Client: The target is a bacterial Imm43 family immunity protein.

Target sequence: MTNYYMIMVDTDSVIYKGFVGGVFQTQKGTSHPVGPSDISVYKLDSSIEKINWNFDEKPFLGFDYTKYEGHIIRENMWNIVKKYRVADYKERTINVWIEGELFESDFKHIFFEMPTQRERLETYEHLVFFDENKSEFEIGKFHLKIPTGEMVLTENAKNYDCFELRGGIKGIGSNLVVNENLAKKLLSENLKGIKIVPLRDAFRTFCNDRMLSLDNLLPRRKTKNKGNNKDKRSNLGSS

Starting minibinder: MKRREESEEEQEERIKELKEEIYEKMKDLDPEDRKIVEFLIEDAEDDSGSLDDLEEDLELMLEEIDEILKER

This is the structural model for those sequences.
């Protein structure tokens, strides 16, 4: 049995609790970044190899990993990870601009393929990693799937050392999952801004980081009507 | 049907309007439910493979907000 871990942002170790800011754009930096990011999954041209991270004031960038419109990974960490079997990704160089002035950056933007749900099942079957049918969860507020047991992965997980979970569990679905070998390597590297959490603990960790109580995520239960029936989930958790 | 023939700019504007309506209505939710909505919007934007998927997720979220507010 292979143990899996989730890479999460360590909001407690960053001065501003993981706040990053800035605007990603494909055009060169300006003294005054305006408009929305243009690197979102819906607008990103796969041929673009460099992106600009524009700030209108000096940011704090003292981390090796964060999530902000994709995975932002410092070169020291990425050089370790990319030596392992990583699921299909695009790597882009990040240029940092502060008030229109270019600064040296060793960040990479790593973006995993973002097919539609239908394309994932038809063309990208090798990138389906979460086995919803074999996993245990309860349905909470807003039809959230709340893990209550093992999070079961598909056989595809055996083909990679690092992949994006993609779907299934809101809040952690876009996080990276690594196997035990890569997790141990990363843990030995004094990395900043990252925590590596056993997969079964990932959703609880997410809730703690967001100050969300698991009790408040579950629907209110009427003790008088408590039955021990298997729930039909056909109308819940679809998205 | 008209959705399939519209431009991405028109769809992006409708998505923006959906988000604005969600942000307005979530002010009436208690603080814990507001936190849930906030992360669900982030998750939808991070994990959707198309503008169609994103728009559908936001529409469903708005419906669920409306249901919660009616139960008060």
């Amino acid at each position: 049995m292979t143990n899996y871990y989730m890479i999460m942002v360590d909001t407690d170790s960053v001065i501003y609790k993981g706040f990053v800011g800035g605007v990603f754009q494909t055009q060169k930096g300006t003294s005054h970044p305006v408009g929305p990011s243009d690197i979102s999954v819906y607008k990103l041209d796969s041929s673009i190899e460099k992106i600009n991270w524009n700030f209108d004031e000096k940011p704090f960038l003292g981390f090796d990993y964060t999530k902000y419109e994709g995975h932002i990974i410092r070169e020291n960490m990425w050089n370790i990870v990319k030596k392992y079997r990583v699921a299909d990704y695009k790597e882009r160089t990040i240029n940092v601009w502060i008030e229109g002035e270019l600064f040296e950056s060793d960040f990479k933007h790593i973006f995993f393929e973002m097919p539609t749900q239908r394309e994932r099942l038809e063309t990208y079957e090798h990138l389906v990693f979460f086995d919803e049918n074999k996993s245990e969860f309860e349905i909470g507020k807003f039809h959230l799937k709340i893990p209550t047991g093992e999070m079961v992965l598909t056989e595809n997980a055996k083909n990679y050392d690092c992949f994006e979970l993609r779907g299934g569990i809101k809040g952690i679905g876009s996080n990276l999952v690594v196997n035990e070998n890569l997790a141990k390597k990363l843990l030995s590297e004094n990395l900043k801004g990252i925590k590596i959490v056993p997969l079964r603990d990932a959703f609880r960790t997410f809730c703690n980081d967001r100050m969300l109580s698991l009790d408040n995520l579950l629907p209110r239960r009427k003790t008088k009507n408590k039955g021990n029936n298997k729930d039909k989930r056909s109308n819940l958790g679809s998205s | 049907m008209k959705r399939r023939e519209e431009s991405e700019e028109e769809q992006e504007e409708r998505i923006k309007e959906l988000k604005e309506e969600i942000y307005e209505k979530m002010k009436d939710l208690d603080p814990e439910d507001r936190k849930i909505v906030e992360f669900l919007i982030e998750d939808a934007e991070d994990d959707s493979g198309s503008l169609d998927d994103l728009e559908e997720d936001l529409e469903l979220m708005l419906e669920e907000i409306d249901e919660i507010l009616k139960e008060r």

Consultant: All structures and outcomes discussed here are computed, and none is measured.

Client: What happens with binder substitutions Phe39 to Trp, Gly49 to Pro and Asp52 to Glu?

Consultant: Predicted affinity holds steady, so the starting design remains the incumbent, our running best. In helix 2, Trp39 fills the same site among target Leu144, Phe206 and Leu212. Loop residue Pro49 rests against target Met114, Pro115 and Thr116, and Glu52 in helix 3 reaches target Arg118. Lost salt bridges at binder Glu12 and Asp47 may offset these gains.

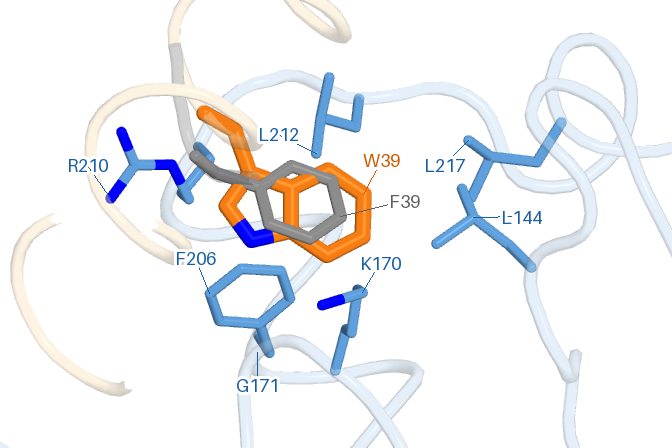
Phe39 to Trp near target Leu144, Phe206 and Leu212, with the old side chain gray, the new orange and the target blue. These views use one predicted model apiece and draw its polar contacts as dashes; the text goes by what most predictions agree on, which may be fewer bonds.

Client: And Glu42 to Leu, Asp43 to Arg and Leu51 to Ala?

Consultant: This variant scores below the incumbent. Helix 2 gives up salt bridges from Glu42 to target Arg210 and from Asp43 to target Lys170. Arg43 sits near the target's positive Lys67 and Arg210, probably adding repulsion. Ala51 still touches target Tyr42.

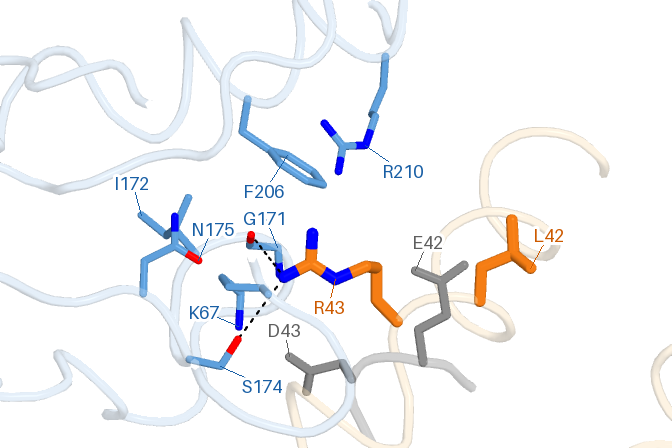
Asp43 to Arg and Glu42 to Leu near target Lys67, Ser174 and Arg210.

Client: What about Glu42 to Gly, Asp43 to Val and Gly49 to Pro?

Consultant: The modelled interface deteriorates. Val43 lies against target Lys170, Gly171 and Phe206, and Pro49 against target Met114, but the same salt bridges disappear. Nonpolar contact seems a poor replacement, and glycine may also destabilize the helix.

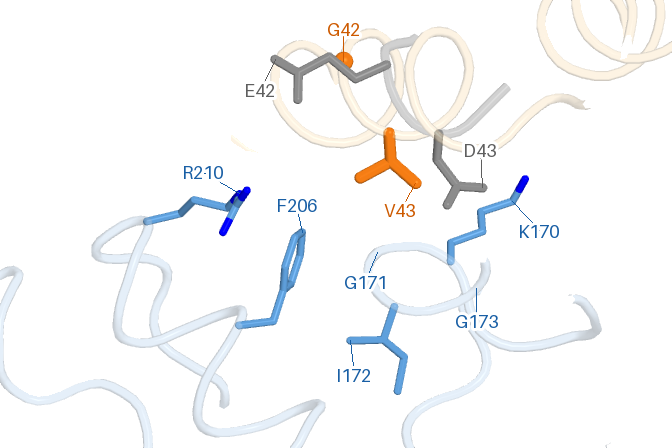
Asp43 to Val and Glu42 to Gly near target Lys170, Phe206 and Arg210.

Client: Lys35 to Arg, Leu51 to Tyr and Leu54 to Phe?

Consultant: The prediction is level, and the incumbent stays. Arg35 keeps the hydrogen bond to the backbone of target Met211. Both helix 3 positions lose touch with target Tyr42, suggesting that contact matters little.

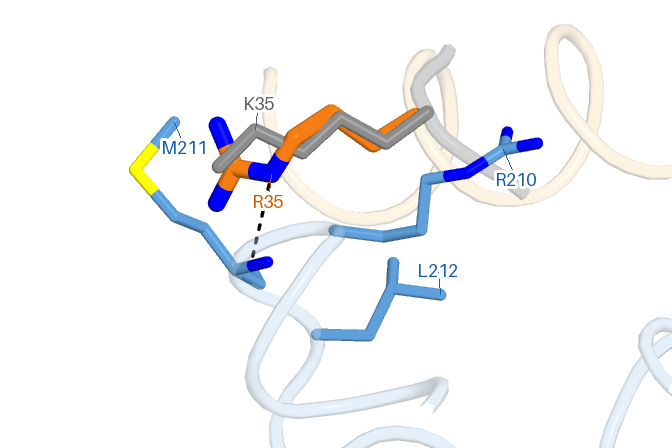
Lys35 to Arg beside target Arg210, Met211 and Leu212.

Client: How do Glu12 to Asp, Phe39 to Leu and Glu64 to Arg fare?

Consultant: Predicted affinity falls. Asp12 in helix 1 preserves the salt bridge with target Lys43. However, the smaller Leu39 loses target Leu144, Lys170, Gly171 and Phe206, and Arg64 in helix 3 drops the hydrogen bond to target His143. Either loss could be responsible.

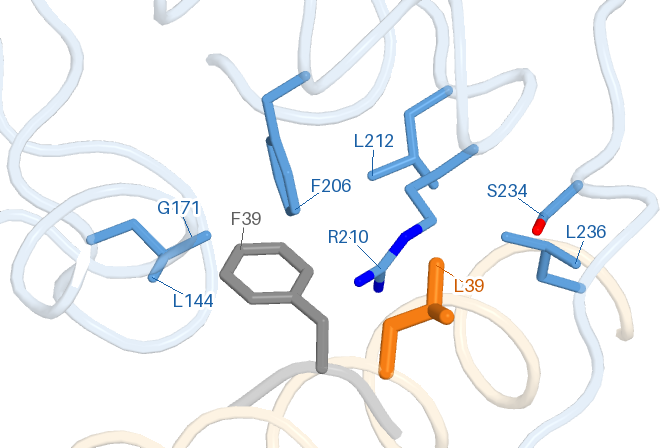
Phe39 to Leu near target Leu144, Phe206 and Leu212.

Client: Asp33 to Glu, Glu42 to Gln and Gly49 to Thr?

Consultant: They come out behind in the prediction. Glu33 in helix 2 still pairs with target Lys141, and Thr49 touches target Met114. Gln42 resembles glutamate in shape but lacks its charge and loses target Arg210, making it the likeliest cause.

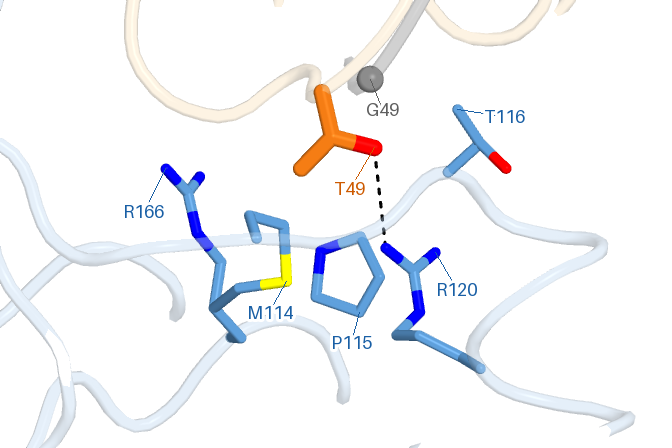
Gly49 to Thr near target Met114, Pro115 and Thr116.

Client: What follows from Asp47 to Arg, Gly49 to Pro and Glu64 to Asn?

Consultant: The modelled interface improves, and this becomes the incumbent. The binder repositions, with Arg47 in helix 2 trading a salt bridge to target Arg166 for a hydrogen bond to target Ser174, despite the target's positive Lys67 nearby. Pro49 meets target Met114 and Thr116, which glycine only grazed. Asn64, whose amide can both donate and accept hydrogen bonds, engages the backbone of target Phe142 in place of target His143. No substitution can be credited separately.

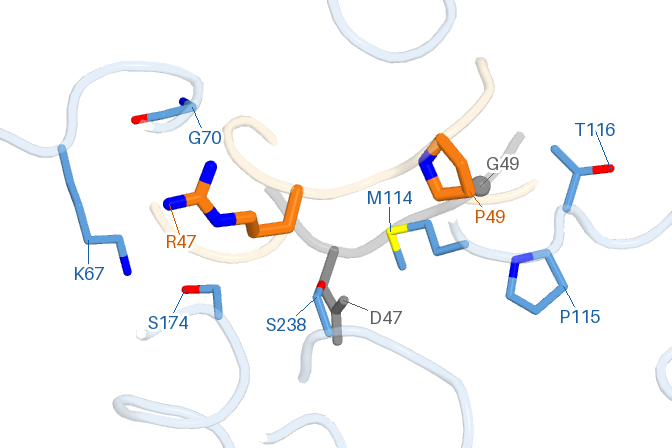
Asp47 to Arg and Gly49 to Pro near target Lys67, Met114, Thr116 and Ser174.

Client: From there, Arg47 to Glu, Pro49 to Ala and Ile68 to Asn?

Consultant: Predicted affinity is about unchanged, so none is kept. Glu47 also hydrogen-bonds to target Ser174, Ala49 retains the loop's contacts, and Asn68 in helix 3 stays against target Phe142. Preserving these partners may explain the tolerance.

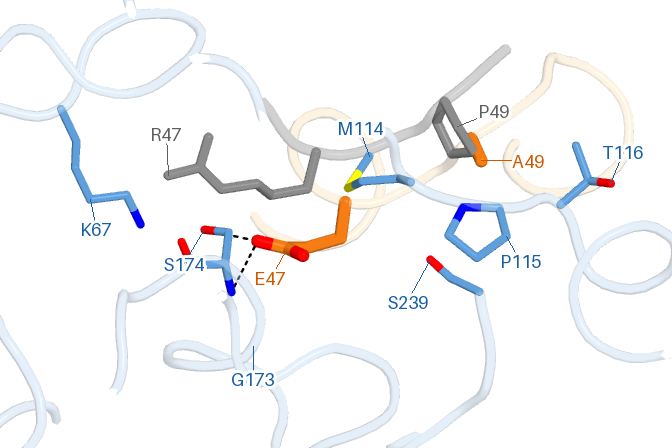
Arg47 to Glu and Pro49 to Ala near target Met114, Thr116 and Ser174.

Client: And Ile36 to Val, Asp52 to Glu and Ile68 to Val?

Consultant: Predicted affinity rises, giving a new incumbent. Both valines stay against target Phe142, and Val36 in helix 2 keeps target Leu217. Glu52 pairs with target Arg118, as Asp52 had come to do. Binder Arg47 gains a salt bridge to target Glu164, which may help, but the substituted residues' own contacts do not explain the improvement.

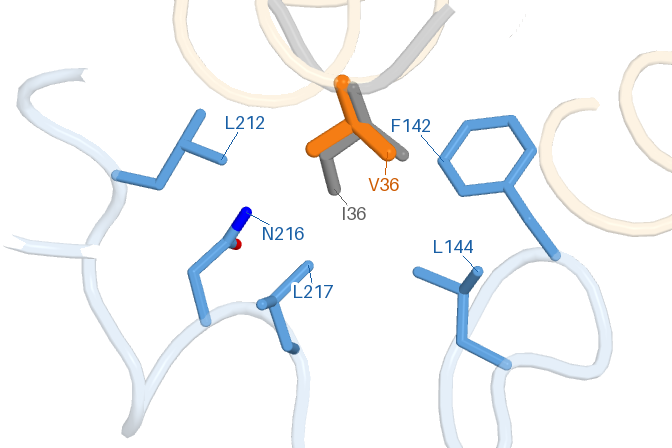
Ile36 to Val near target Phe142, Leu144 and Leu217.

Client: Val36 to Thr, Asp46 to Arg and Arg47 to Glu?

Consultant: This variant scores level with the incumbent and is set aside. Thr36, shaped like valine, keeps its contacts, while Arg46 in helix 2 leaves target Glu69. Glu47 gives up target Glu164 but bonds to target Ser174, so that salt bridge appears dispensable.

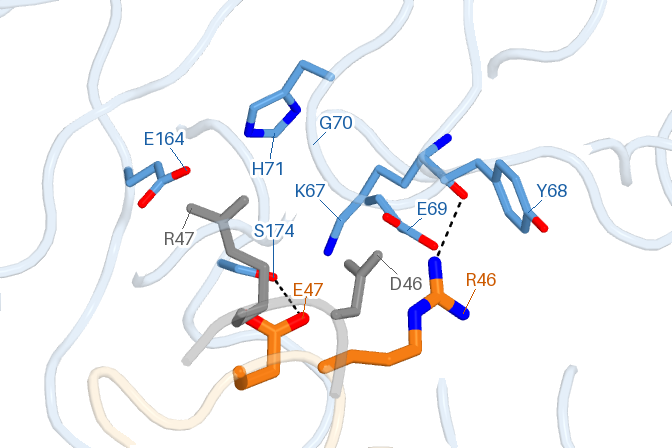
Arg47 to Glu and Asp46 to Arg near target Glu69, Glu164 and Ser174.

Client: What of Asp33 to Ser, Lys35 to Arg and Glu45 to Asn?

Consultant: The variant scores below the incumbent. Ser33 reduces the salt bridge with target Lys141 to a hydrogen bond and loses target Asn216. Arg35 bonds to the backbone of target Arg210 and Met211, and Asn45 in helix 2 gains a backbone hydrogen bond with target Lys43. Since Arg35 was tolerated earlier, suspicion leans toward Ser33.

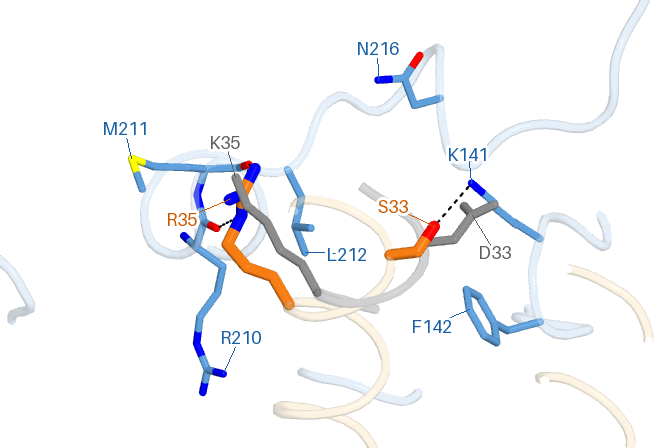
Asp33 to Ser and Lys35 to Arg near target Lys141, Met211 and Asn216.

Client: Phe39 to Tyr, Glu52 to Lys and Asn64 to Asp?

Consultant: Here predicted affinity falls. Tyr39 gains a hydrogen bond to the backbone of target Gly171 but leaves target Leu212. Lys52 cannot pair with the like-charged target Arg118, and Asp64 bonds to target His143 instead of the target's Phe142 backbone. Any of these could contribute.

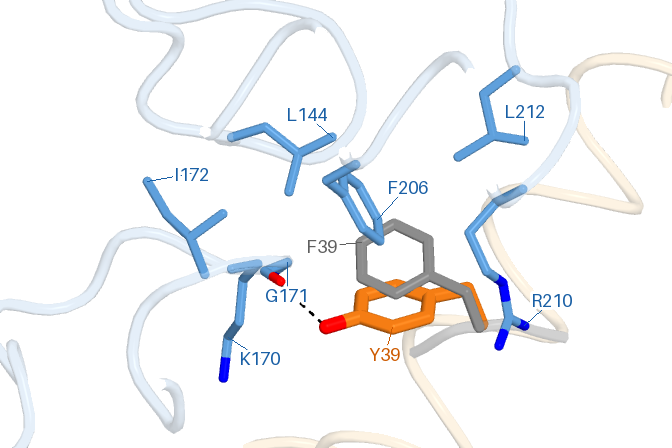
Phe39 to Tyr near target Gly171, Phe206 and Leu212.

Client: Asp43 to Tyr, Glu52 to Ser and Asp57 to Tyr?

Consultant: Predicted affinity falls sharply. In the incumbent, Asp43 bonds to target Ser239, Glu52 pairs with target Arg118, and Asp57 in helix 3 hardly reaches the target. The variant cannot be placed reliably, so lost charge and added bulk are only possible explanations.

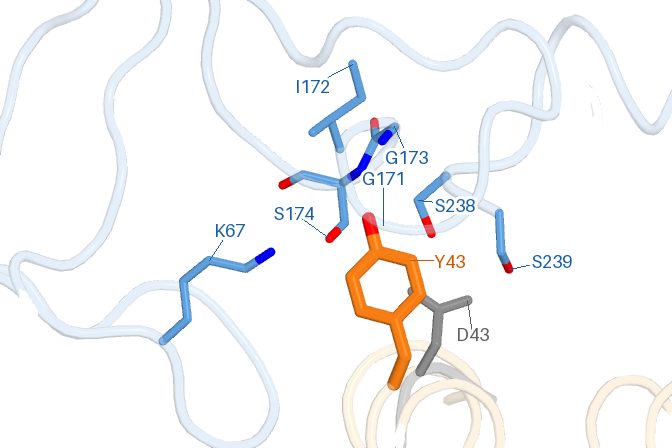
Asp43 to Tyr, laid onto the incumbent's pose, near target Lys67, Gly171 and Ser239.

Client: How about Pro49 to Ile, Glu56 to Asn and Asn64 to Val?

Consultant: The modelled interface deteriorates. Ile49 keeps the loop's contacts, but the shorter Asn56 in helix 3 loses the hydrogen bond to target Gln117. Val64 has no polar group to offer the backbone of target Phe142. Those missing bonds plausibly account for the decline.

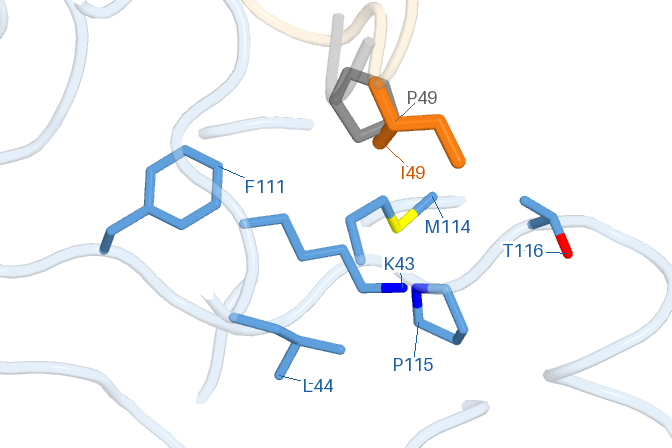
Pro49 to Ile beside target Met114, Pro115 and Thr116.

Client: Asp33 to His, Arg47 to Gly and Asn64 to Leu?

Consultant: This comes out far behind in the prediction. His33 loses target Lys141 and Asn216, Gly47 loses target Glu164 and Ser174, and Leu64 touches target Phe142 without bonding to it. Removing polar anchors across the interface probably compounds the cost.

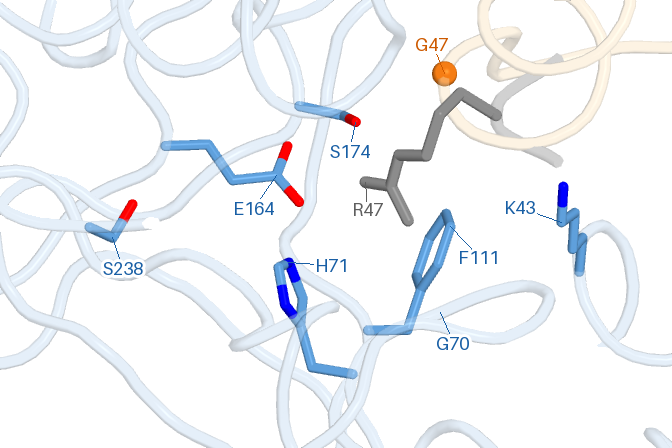
Arg47 to Gly near target Glu164 and Ser174.

Client: And Val37 to Leu, Asn64 to Val and Ile65 to Val?

Consultant: The variant scores far below the incumbent. Leu37 in helix 2 still touches target Phe142, and Val65 loses only a marginal contact there. Val64 gives up the backbone hydrogen bond and its contact with target His143. Packing between the binder's helices might suffer too, but the contacts do not fully explain so large a drop.

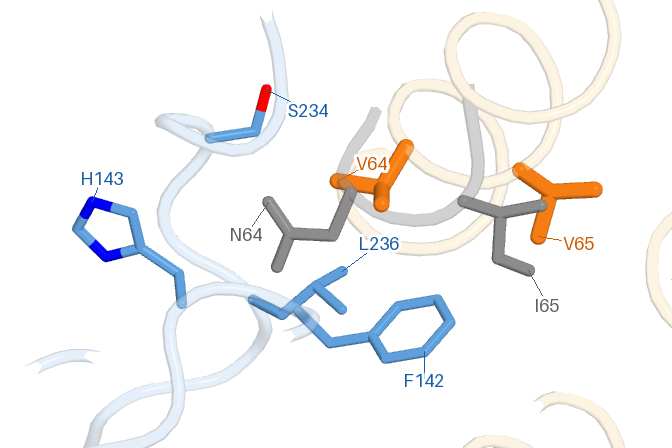
Asn64 to Val and Ile65 to Val near target Phe142 and His143.

Client: Asp43 to Asn, Arg47 to Phe and Asn64 to His?

Consultant: The modelled interface deteriorates markedly. The binder settles differently, with Asn43 against target Phe206 and Phe47 against target Lys170 and Gly171. These contacts apparently cannot replace the bonds to target Ser239 and Glu164, and His64 also lacks the bond to the target's Phe142 backbone.

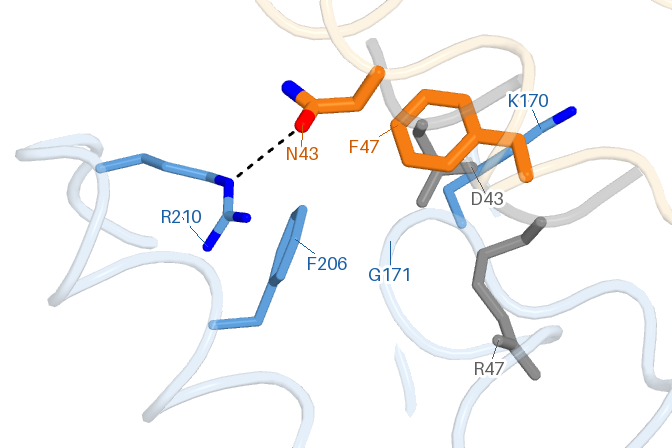
Arg47 to Phe and Asp43 to Asn, with the old binder laid onto the new pose, near target Lys170, Gly171 and Phe206.

Client: Which design is best overall?

Consultant: The incumbent, which carries Val36, Arg47, Pro49, Glu52, Asn64 and Val68. It scores far above the start, and its interface is predicted with confidence.

Final sequence: MKRREESEEEQEERIKELKEEIYEKMKDLDPEDRKVVEFLIEDAEDRSPSLEDLEEDLELMLENIDEVLKER

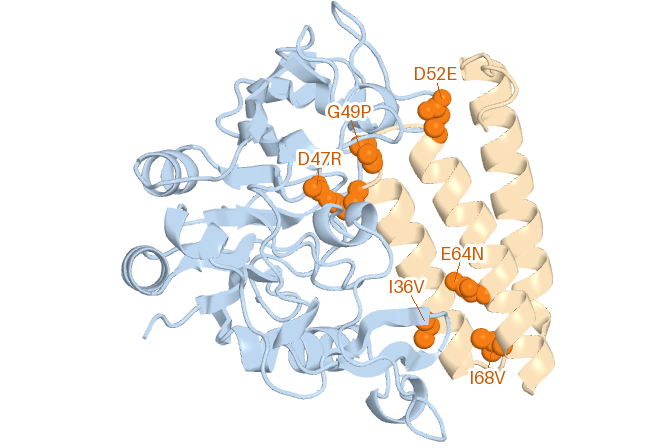
The final complex, with the target pale blue, the binder pale orange and side chains that differ from the start as orange spheres.

Client: What does this target want from a binder?

Consultant: Substitutions always came in groups, so individual preferences are inferences. The predictions favor compact, mostly nonpolar side chains at binder positions 36, 37, 40 and 68 around target Phe142, and Phe39, or perhaps Trp, against target Phe206 and Leu212.

Around that core, they favor acidic binder residues facing the target's positive charges: Asp33 for Lys141, Glu42 for Arg210 and Glu52 for Arg118. They also favor keeping binder Asp43, and Asn64 for its hydrogen bond to the target's Phe142 backbone. Binder position 47 suits Arg or Glu reaching target Ser174, and position 49 suits Pro or Ala beside target Met114 and Thr116.

The predictions argue against removing the binder's acidic anchors, shrinking its Phe39 to Leu, or exchanging its Asn64 for a hydrophobic residue that touches the target without hydrogen-bonding to it.